User: An exposed phenylalanine sits on a helix of DndE, a DNA sulfur modification protein from Halomonas, and a 93-residue minibinder is set against that surface.

The target sequence is: MLTDRKFSLTKKTEDRLKRAKQASGQSINQLANENFFLSLEKNFKVRLENLERPTMGTIKLDKSTWLGECQVVVEVALKNLYPSASPDEAAILWALHVESGI

The starting binder is: SDDDDEEILNIIENSDLSASEIAKLAKSVSKKSLKRSKNSVAAEVGVDVDVDVDVVDVDFLILMFLFVLQKKGKPLPFSPRVLRVIKQLIEQQ

In silico complex, binder last:
């Protein structure tokens, strides 16, 4: 569903969350998860036909590290919203969802 | 077999497992056994999960199972926001 390769946040998100981590003490993956779920509550959705790859950040982690105990929920949510997305497209969509919640 | 499925489901109900471990074990159980177990737990706690399970994907059955386990009091590491999203996903089916 999500790629088994390591993936990143958008550059904008990574820069924002590094500052938030310094202020709050929460890890970047905890902050990313909070924003991803906020995006779902807000009914954020990307039009897949218009998917453009944003500038990506430099922190690359695998999905088990990014998502932790929420992995099954996140993957089901992405499959439900974007049933035709490839594993690599799903990683970009995840990053855009996190960005929408910051 | 049905006996193996029931043993796996019993482990899920009674062991201190992570959500990831529960999802992996639940995927090894037949869809029929998972549906029966989910309905039994929902009835025990009085939760009304109004979803046509005959046509849903196994992944949604696992989400429904996790949701019902959390309502029964199993200590899963889901924040209130995550639980609201799980409920939204279930309701969209």
């Amino acid at each position: 569903m999500l790629t088994d390769r390591k993936f990143s946040l958008t550059k904008k998100t990574e820069d924002r969350l590094k500052r938030a981590k310094q202020a709050s003490g929460q890890s970047i993956n905890q902050l990313a998860n909070e924003n991803f779920f906020l995006s779902l509550e807000k009914n954020f959705k990307v039009r897949l036909e218009n998917l453009e790859r944003p500038t990506m950040g430099t922190i690359k982690l695998d999905k088990s590290t990014w998502l932790g105990e929420c992995q099954v929920v996140v993957e089901v949510a992405l499959k439900n919203l974007y049933p035709s997305a490839s594993p690599d497209e799903a990683a970009i969509l995840w990053a855009l969802h996190v960005e929408s919640g910051i | 077999s049905d006996d193996d499925d029931e043993e796996i489901l019993n482990i899920i109900e009674n062991s201190d497992l992570s959500a990831s471990e529960i999802a992996k074990l639940a995927k090894s159980v037949s869809k029929k056994s998972l549906k029966r177990s989910k309905n039994s737990v929902a009835a025990e706690v009085g939760v009304d999960v109004d979803v046509d399970v005959d046509v849903v994907d196994v992944d949604f059955l696992i989400l429904m199972f996790l949701f019902v386990l959390q309502k029964k009091g199993k200590p899963l590491p889901f924040s209130p926001r995550v639980l609201r999203v799980i409920k939204q996903l279930i309701e969209q089916q």

How do the two meet?

Model: Every structure and binding outcome here is a computer prediction, not a measurement. That phenylalanine is target F37, and it belongs to a hydrophobic patch with L38, L40, C70, V72, V73, V76 and A77. Target E41, E69, K79 and N80 form a polar rim. The binder covers the patch mainly with helices 4 and 5 and the loop between them, while the start of helix 2 meets target E69. Each candidate is built on the reference, meaning the best design so far, and compared with it.

User: Would you expect L66I/R81Q to destabilise the binder–target complex?

Model: Yes, the complex is likely destabilised by a wide margin. Binder R81, on helix 5, lies along target F37, L38 and E41 and forms a salt bridge with E41, while binder L66, on helix 4, only grazes target V72. The candidate cannot be placed reliably. Glutamine lacks arginine's reach and charge, which could explain this, but the two substitutions are not separated.

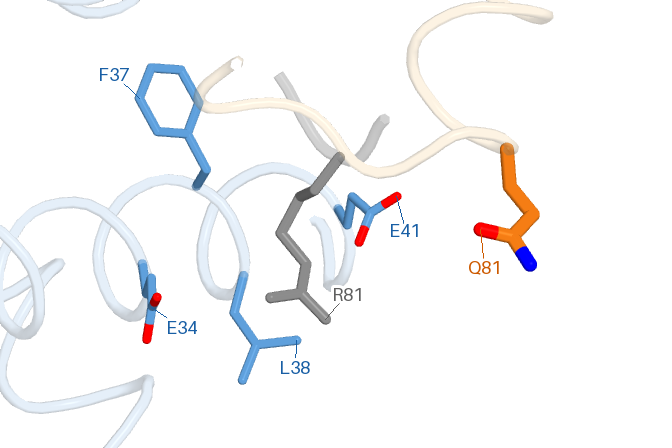
R81Q laid onto the earlier design's pose near target E34, F37, L38 and E41, with the old side chain gray, the new one orange and target residues blue. Throughout, dashed lines are the polar contacts of just the one model drawn; the text counts only contacts that most of the models share.

User: Verdict on F65Y?

Model: Strongly detrimental, by prediction. Binder F65, on helix 4, has no lasting contact with the target, yet adding a hydroxyl leaves the complex without a dependable arrangement. The contacts do not explain why.

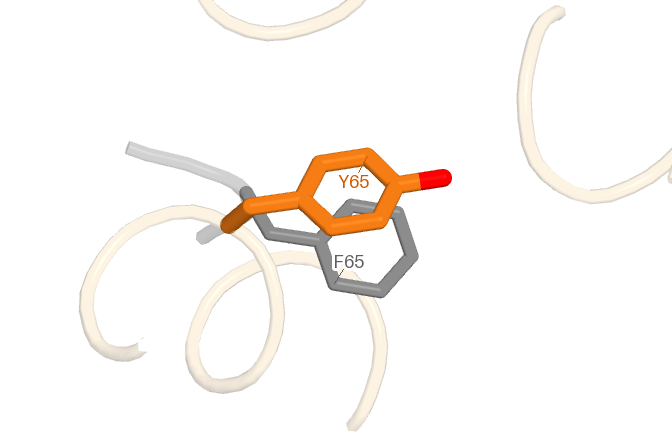
F65Y, with no target residue close enough to draw.

User: Does the D59Q variant enhance binding to the target?

Model: No, it is predicted to reduce binding. Binder D59, on helix 4, rests against target V76 and pairs with target K79. Neutral glutamine keeps the V76 contact but gives up the salt bridge. The binder also moves: its I62 reaches target V72, while its A19, A23 and F60 let go of target E69, V72 and N80, respectively. The lost charge may have helped position this version of the binder.

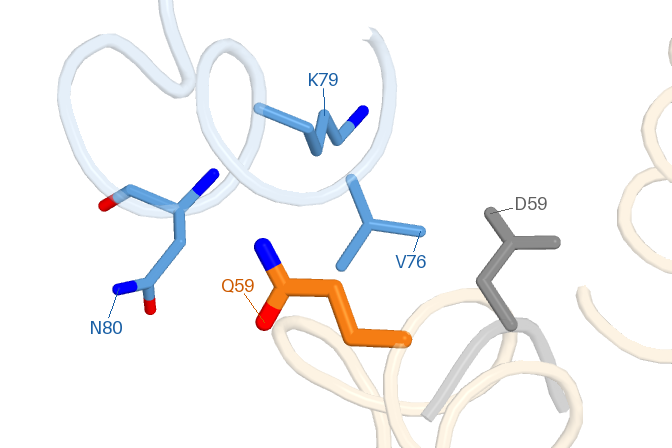
D59Q beside target V76, K79 and N80.

User: True or false: the V56D variant would outperform the reference in binding the target.

Model: True, it is expected to outperform it. Binder position 56 lies in the loop before helix 4, and neither valine nor aspartate holds on to the target. Aspartate may suit an exposed loop better, though the contacts offer no explanation. V56D is carried forward in the new reference.

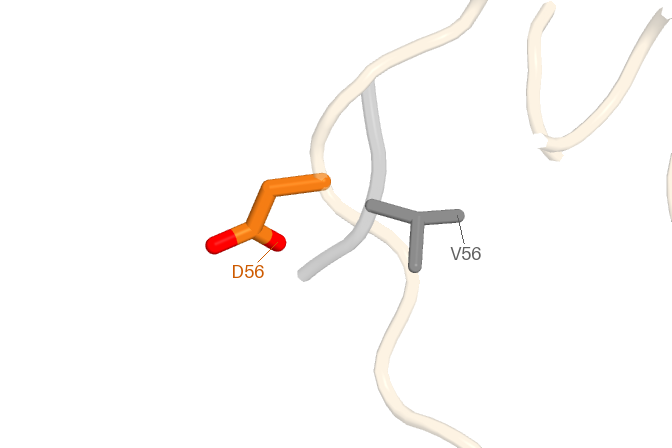
V56D, with no target residue within drawing range.

User: Characterise the binding outcome of V85R/Q88H.

Model: Predicted binding is severely impaired. On helix 5, binder V85 nestles against target F37 and L40, and binder Q88 hydrogen bonds to target N43 and the backbone of L40. No trustworthy complex emerges for the candidate. A long, charged arginine probably fits poorly in valine's hydrophobic spot, and histidine may not reproduce glutamine's hydrogen bonds, so either could contribute.

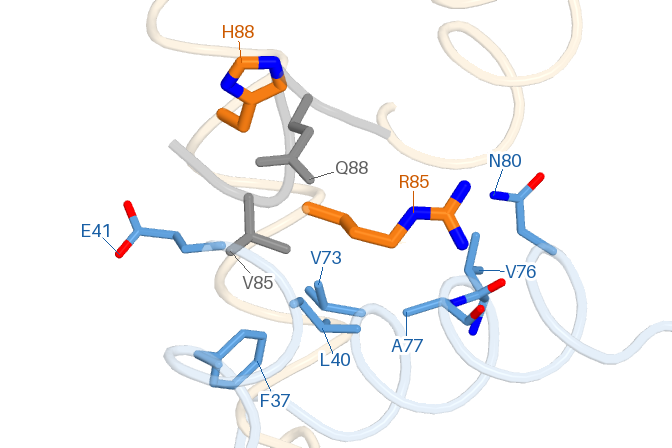
V85R/Q88H laid onto the earlier design's pose, with target residues including F37, L40, E41 and V73.

User: Does the L63A/Q88K variant lose affinity for the target?

Model: Yes, much of the predicted affinity is lost. Binder L63, on helix 4, covers target V73 and V76, and alanine is probably too short to do that. Lysine also replaces the amide that binder Q88 offers to target L40 and N43. The candidate's placement is uncertain, and the loss cannot be assigned to one substitution.

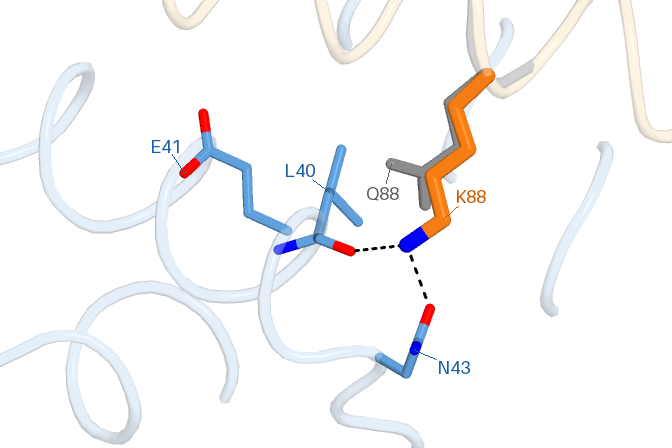
Q88K near target L40, E41 and N43.

User: Would you expect A19R/D57W to destabilise the complex?

Model: Yes, it is likely much less stable. Binder A19, on helix 2, sits against target E69 and hydrogen bonds to it through the backbone. Arginine lies against target Q71 and V72 instead, with no salt bridge to E69. In the binder's loop, D57 brushes target K79, whereas tryptophan finds no regular partner. Binder F60 also leaves target V76. Crowding beside E69 is one possible cause.

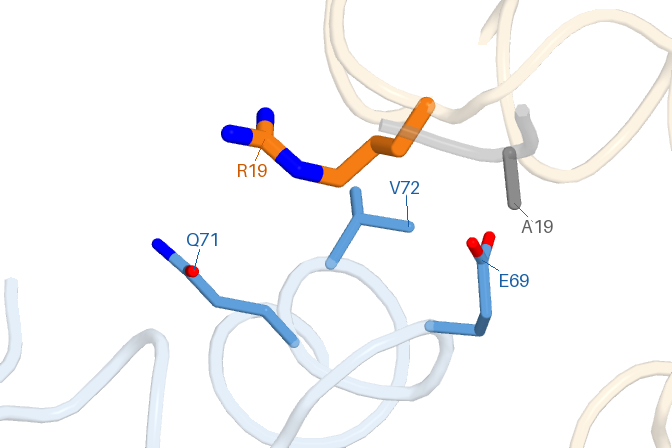
A19R with target E69, Q71 and V72.

User: Verdict on L63Y/R84E?

Model: Heavily detrimental in the prediction. Tyrosine puts a bulky ring with a polar tip where binder L63 meets target V73 and V76. On helix 5, binder R84 forms a salt bridge with target E41, so glutamate would turn attraction into repulsion. Both are plausible reasons why the candidate has no well-defined binding position.

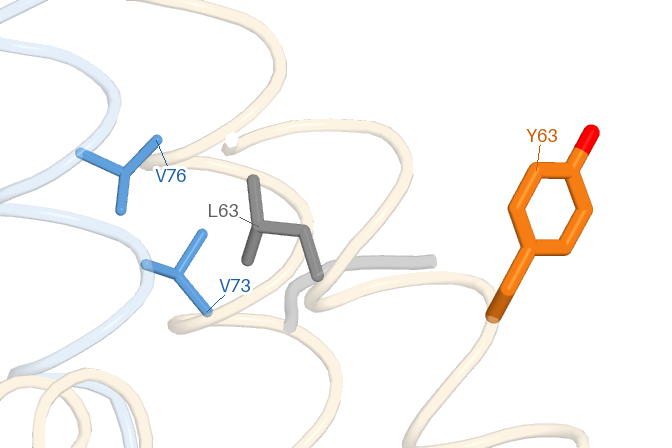
L63Y laid onto the earlier design's pose, beside target V73 and V76.

User: Does the A19H/K27M variant enhance binding?

Model: No, predicted binding falls sharply. Histidine at binder position 19 loses alanine's close fit and backbone hydrogen bond with target E69. Binder position 27, further along helix 2, stays off the target as either lysine or methionine. As with arginine, a larger residue at 19 seems to keep the backbone from E69, although neither is tested alone.

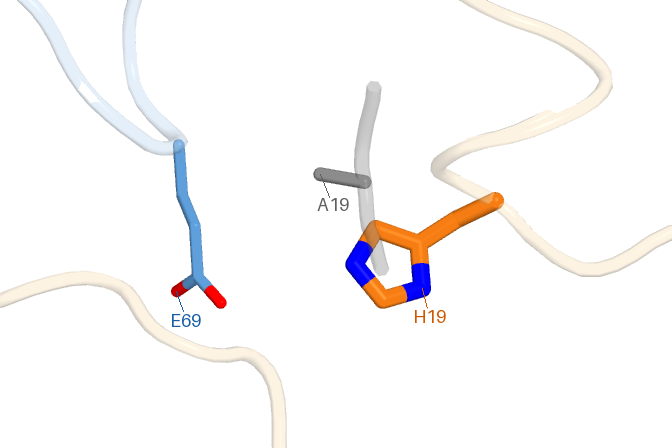
A19H near target E69.

User: True or false: the D57T/L89R variant would outperform the reference.

Model: False, it is expected to underperform badly. Binder L89, on helix 5, leans on target A77, whose methyl group offers nothing to a charged arginine. Threonine removes the charge from binder D57, which only skims target K79. With no credible complex to inspect, L89R is the likelier cause, but only by inference.

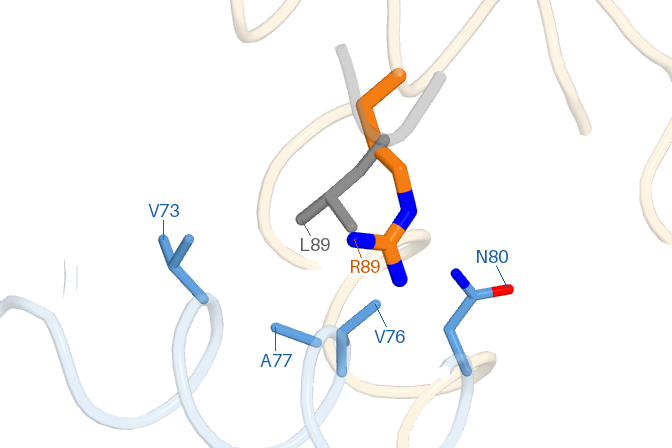
L89R laid onto the earlier design's pose, among target V73, V76, A77 and N80.

User: Characterise the binding outcome of R36K/I62V.

Model: Predicted binding is improved. Binder position 36, on helix 3, keeps its positive charge and stays clear of the target. Binder position 62, on helix 4, becomes slightly smaller and still just grazes target V72. These contacts do not account for the gain, and neither substitution can take the credit alone. Both join V56D in the reference.

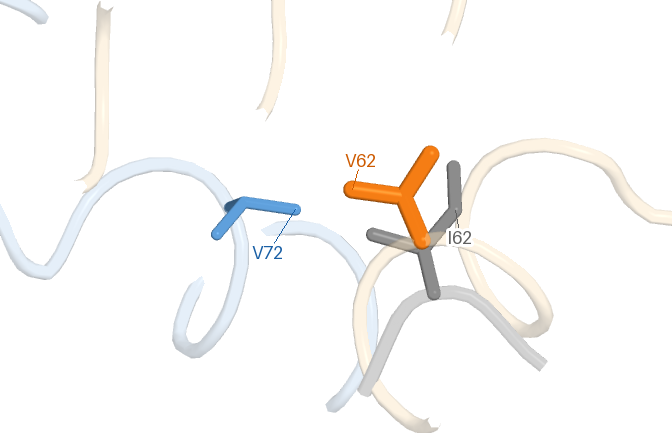
I62V beside target V72.

User: Does the F78R/L89I variant lose affinity?

Model: Yes, the predicted loss is large. Binder F78, in the loop before helix 5, lays its ring on target C70 and V73, but arginine merely brushes target E69. Isoleucine at binder position 89 retains leucine's contacts with target A77 and N80. The binder slides, bringing its F65 to target V76 and its L69 and K74 to target V72, while its A19 and S20 release target E69. Losing the ring from a hydrophobic surface looks the more damaging change.

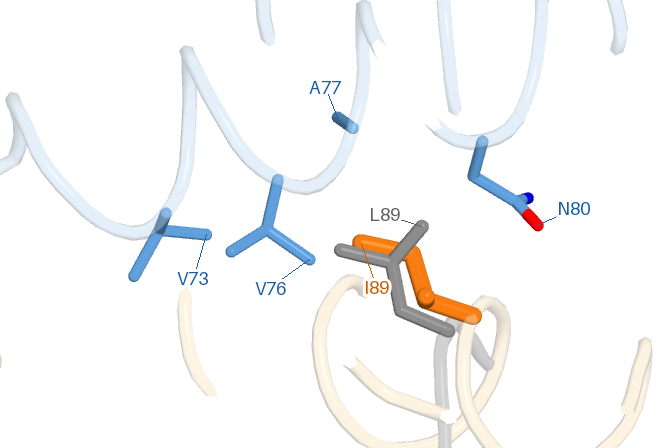
L89I with target V73, V76, A77 and N80.

User: Would you expect P75K to destabilise the complex?

Model: Yes, it is likely destabilised. Binder position 75, in the same loop as F78, does not engage the target with either side chain. Elsewhere, binder D59 regains target V76 and K79, and binder F60 regains target N80. However, binder F78 leaves target V73, and binder A19 and S20 loosen their hold on target E69. Proline's rigidity may help set the loop, and restoring the K79 salt bridge is not enough to compensate.

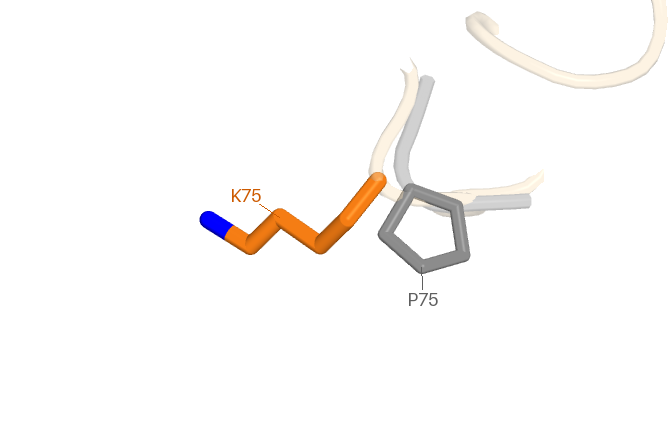
P75K, with no target residue near enough to show.

User: Verdict on A23L/V41L?

Model: Detrimental, as modelled. Binder A23, on helix 2, has no persistent target contact in this reference, whereas leucine reaches target E69. Binder position 41, on helix 3, remains away from the target. Binder D59 and L63 pick up target V72, and binder Q88 bonds to the backbone of target L40, but binder A19 and S20 lose E69. The leucine at 23 may be displacing those backbone hydrogen bonds.

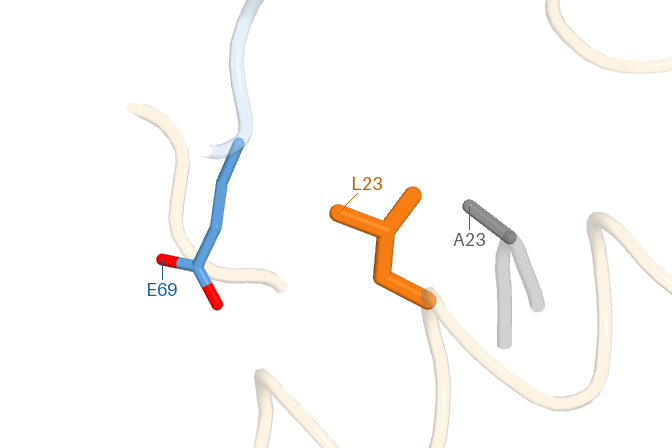
A23L near target E69, with the old binder laid onto the new pose.

User: Does F65Y enhance binding when made on the present reference?

Model: No, predicted binding is essentially unaltered. Neither phenylalanine nor tyrosine at binder position 65 settles against the target. The same substitution is very costly in the starting design, so its effect seems to depend on the rest of the binder, in a way the contacts do not reveal. The reference keeps F65.

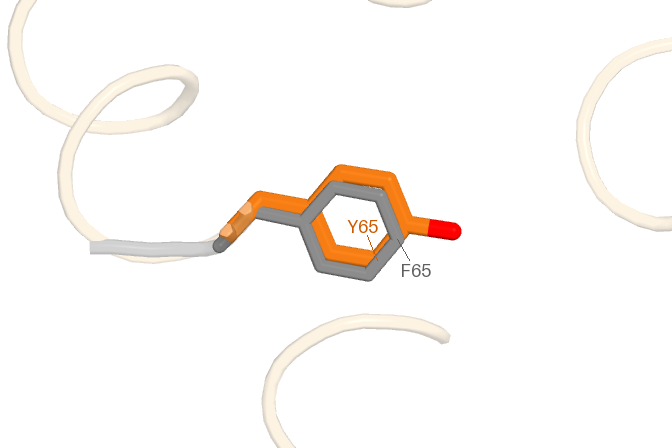
F65Y, with no target residue close enough to appear.

User: True or false: L89I alone would outperform the reference.

Model: False, the two are expected to roughly tie. Isoleucine keeps the binder's contact with target A77 and drops the one with N80, while binder Q88 gains a hydrogen bond to the backbone of target L40. A similar hydrophobic side chain appears acceptable here, which points to F78R as the main problem in F78R/L89I. The reference keeps L89.

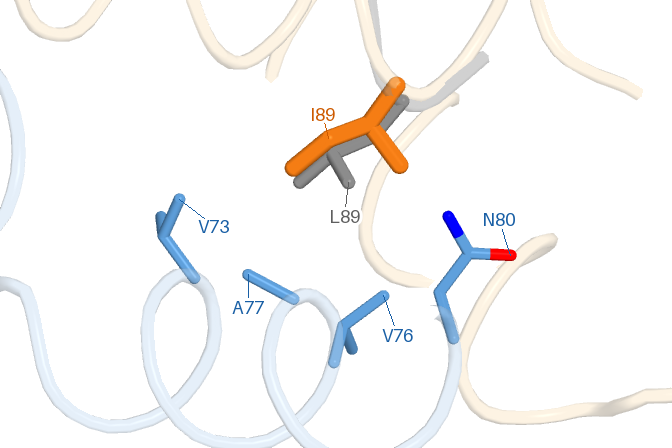
L89I near target V73, V76, A77 and N80.

User: Characterise the binding outcome of P75K/K87E.

Model: Predicted binding is about unchanged. Neither binder position 75 nor position 87, on helix 5, has a stable target contact before or after. Since P75K alone is unfavorable, K87E seems to offset it, perhaps through charge balance, so proline is not indispensable. The contacts show no mechanism, and the pair is not carried forward.

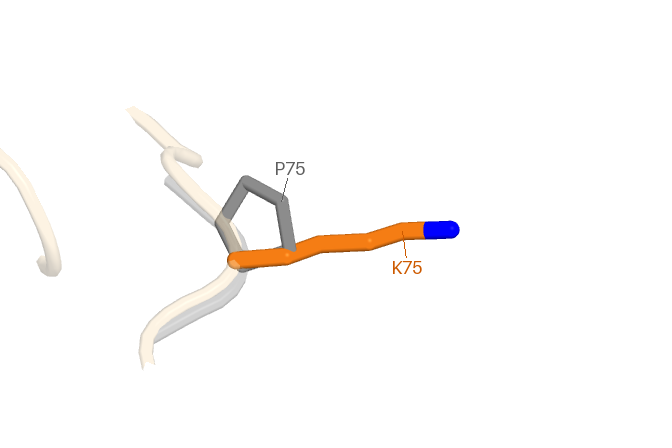
P75K, with no target residue in drawing range.

User: Does the L66K variant lose affinity?

Model: Yes, predicted affinity drops steeply. Binder L66 only skims target V72, and lysine loses even that. The binder repositions, with its F78 meeting target E69, its A19 and S20 losing contacts there, and its F60 leaving target V76. Leucine may support the binder's own hydrophobic packing, a role a charged side chain would fill poorly.

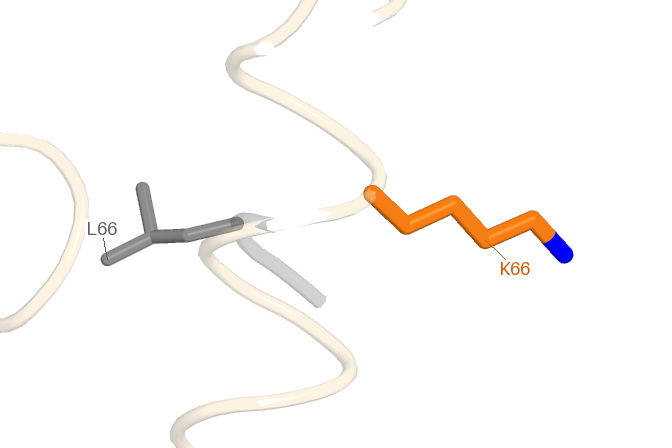
L66K, with the old binder laid onto the new pose and no target residue close enough to draw.

User: Would you expect L63F/L66V to destabilise the complex?

Model: Yes, it is likely destabilised considerably. Phenylalanine at binder position 63 fails to keep leucine's contacts with target V73 and V76, and valine at 66 no longer reaches target V72. The binder moves, and its A19 and S20 part from target E69. Both substitutions are hydrophobic, which suggests that shape matters on helix 4 too, though their shares are unknown.

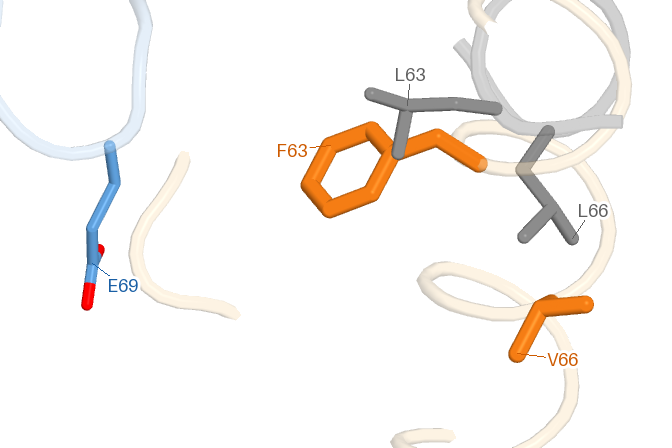
L63F/L66V with target E69, the old binder laid onto the new pose.

User: Which design comes out best, and what does this target want from a binder?

Model: The best carries R36K/V56D/I62V. It is predicted to bind far better than the start, with a confidently modelled interface, although none of its substitutions makes a firm target contact.

Its sequence is: SDDDDEEILNIIENSDLSASEIAKLAKSVSKKSLKKSKNSVAAEVGVDVDVDVDVDDVDFLVLMFLFVLQKKGKPLPFSPRVLRVIKQLIEQQ

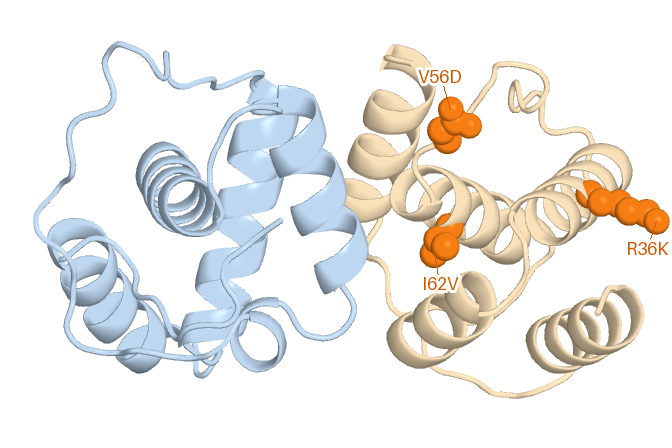
The whole final complex, with the target pale blue, the binder pale orange and side chains that differ from the start shown as orange spheres.

The predictions favor closely fitted hydrophobic side chains over the central patch. Binder F60 and L63 cover target V76, and binder L63, F78 and I86 cover target V73. Binder F78 and V82 meet target C70, binder V82 and V85 meet target F37, and leucine or isoleucine at 89 meets target A77.

Around the rim, they favor binder arginines at 81 and 84 for target E41, and glutamines at 92 and 93 for target N80. Small residues at binder positions 19 and 20 appear to let the backbone hydrogen bond to target E69, a hold that weakens in many poorer candidates. The salt bridge to target K79 is absent from the best design.

They disfavor positive charge at binder positions 66, 78, 85 and 89, bulk at 19 and 23, replacing L63, and removing either of those arginines. Much of that evidence comes from paired substitutions, so it is firmer for the overall pattern than for any single position.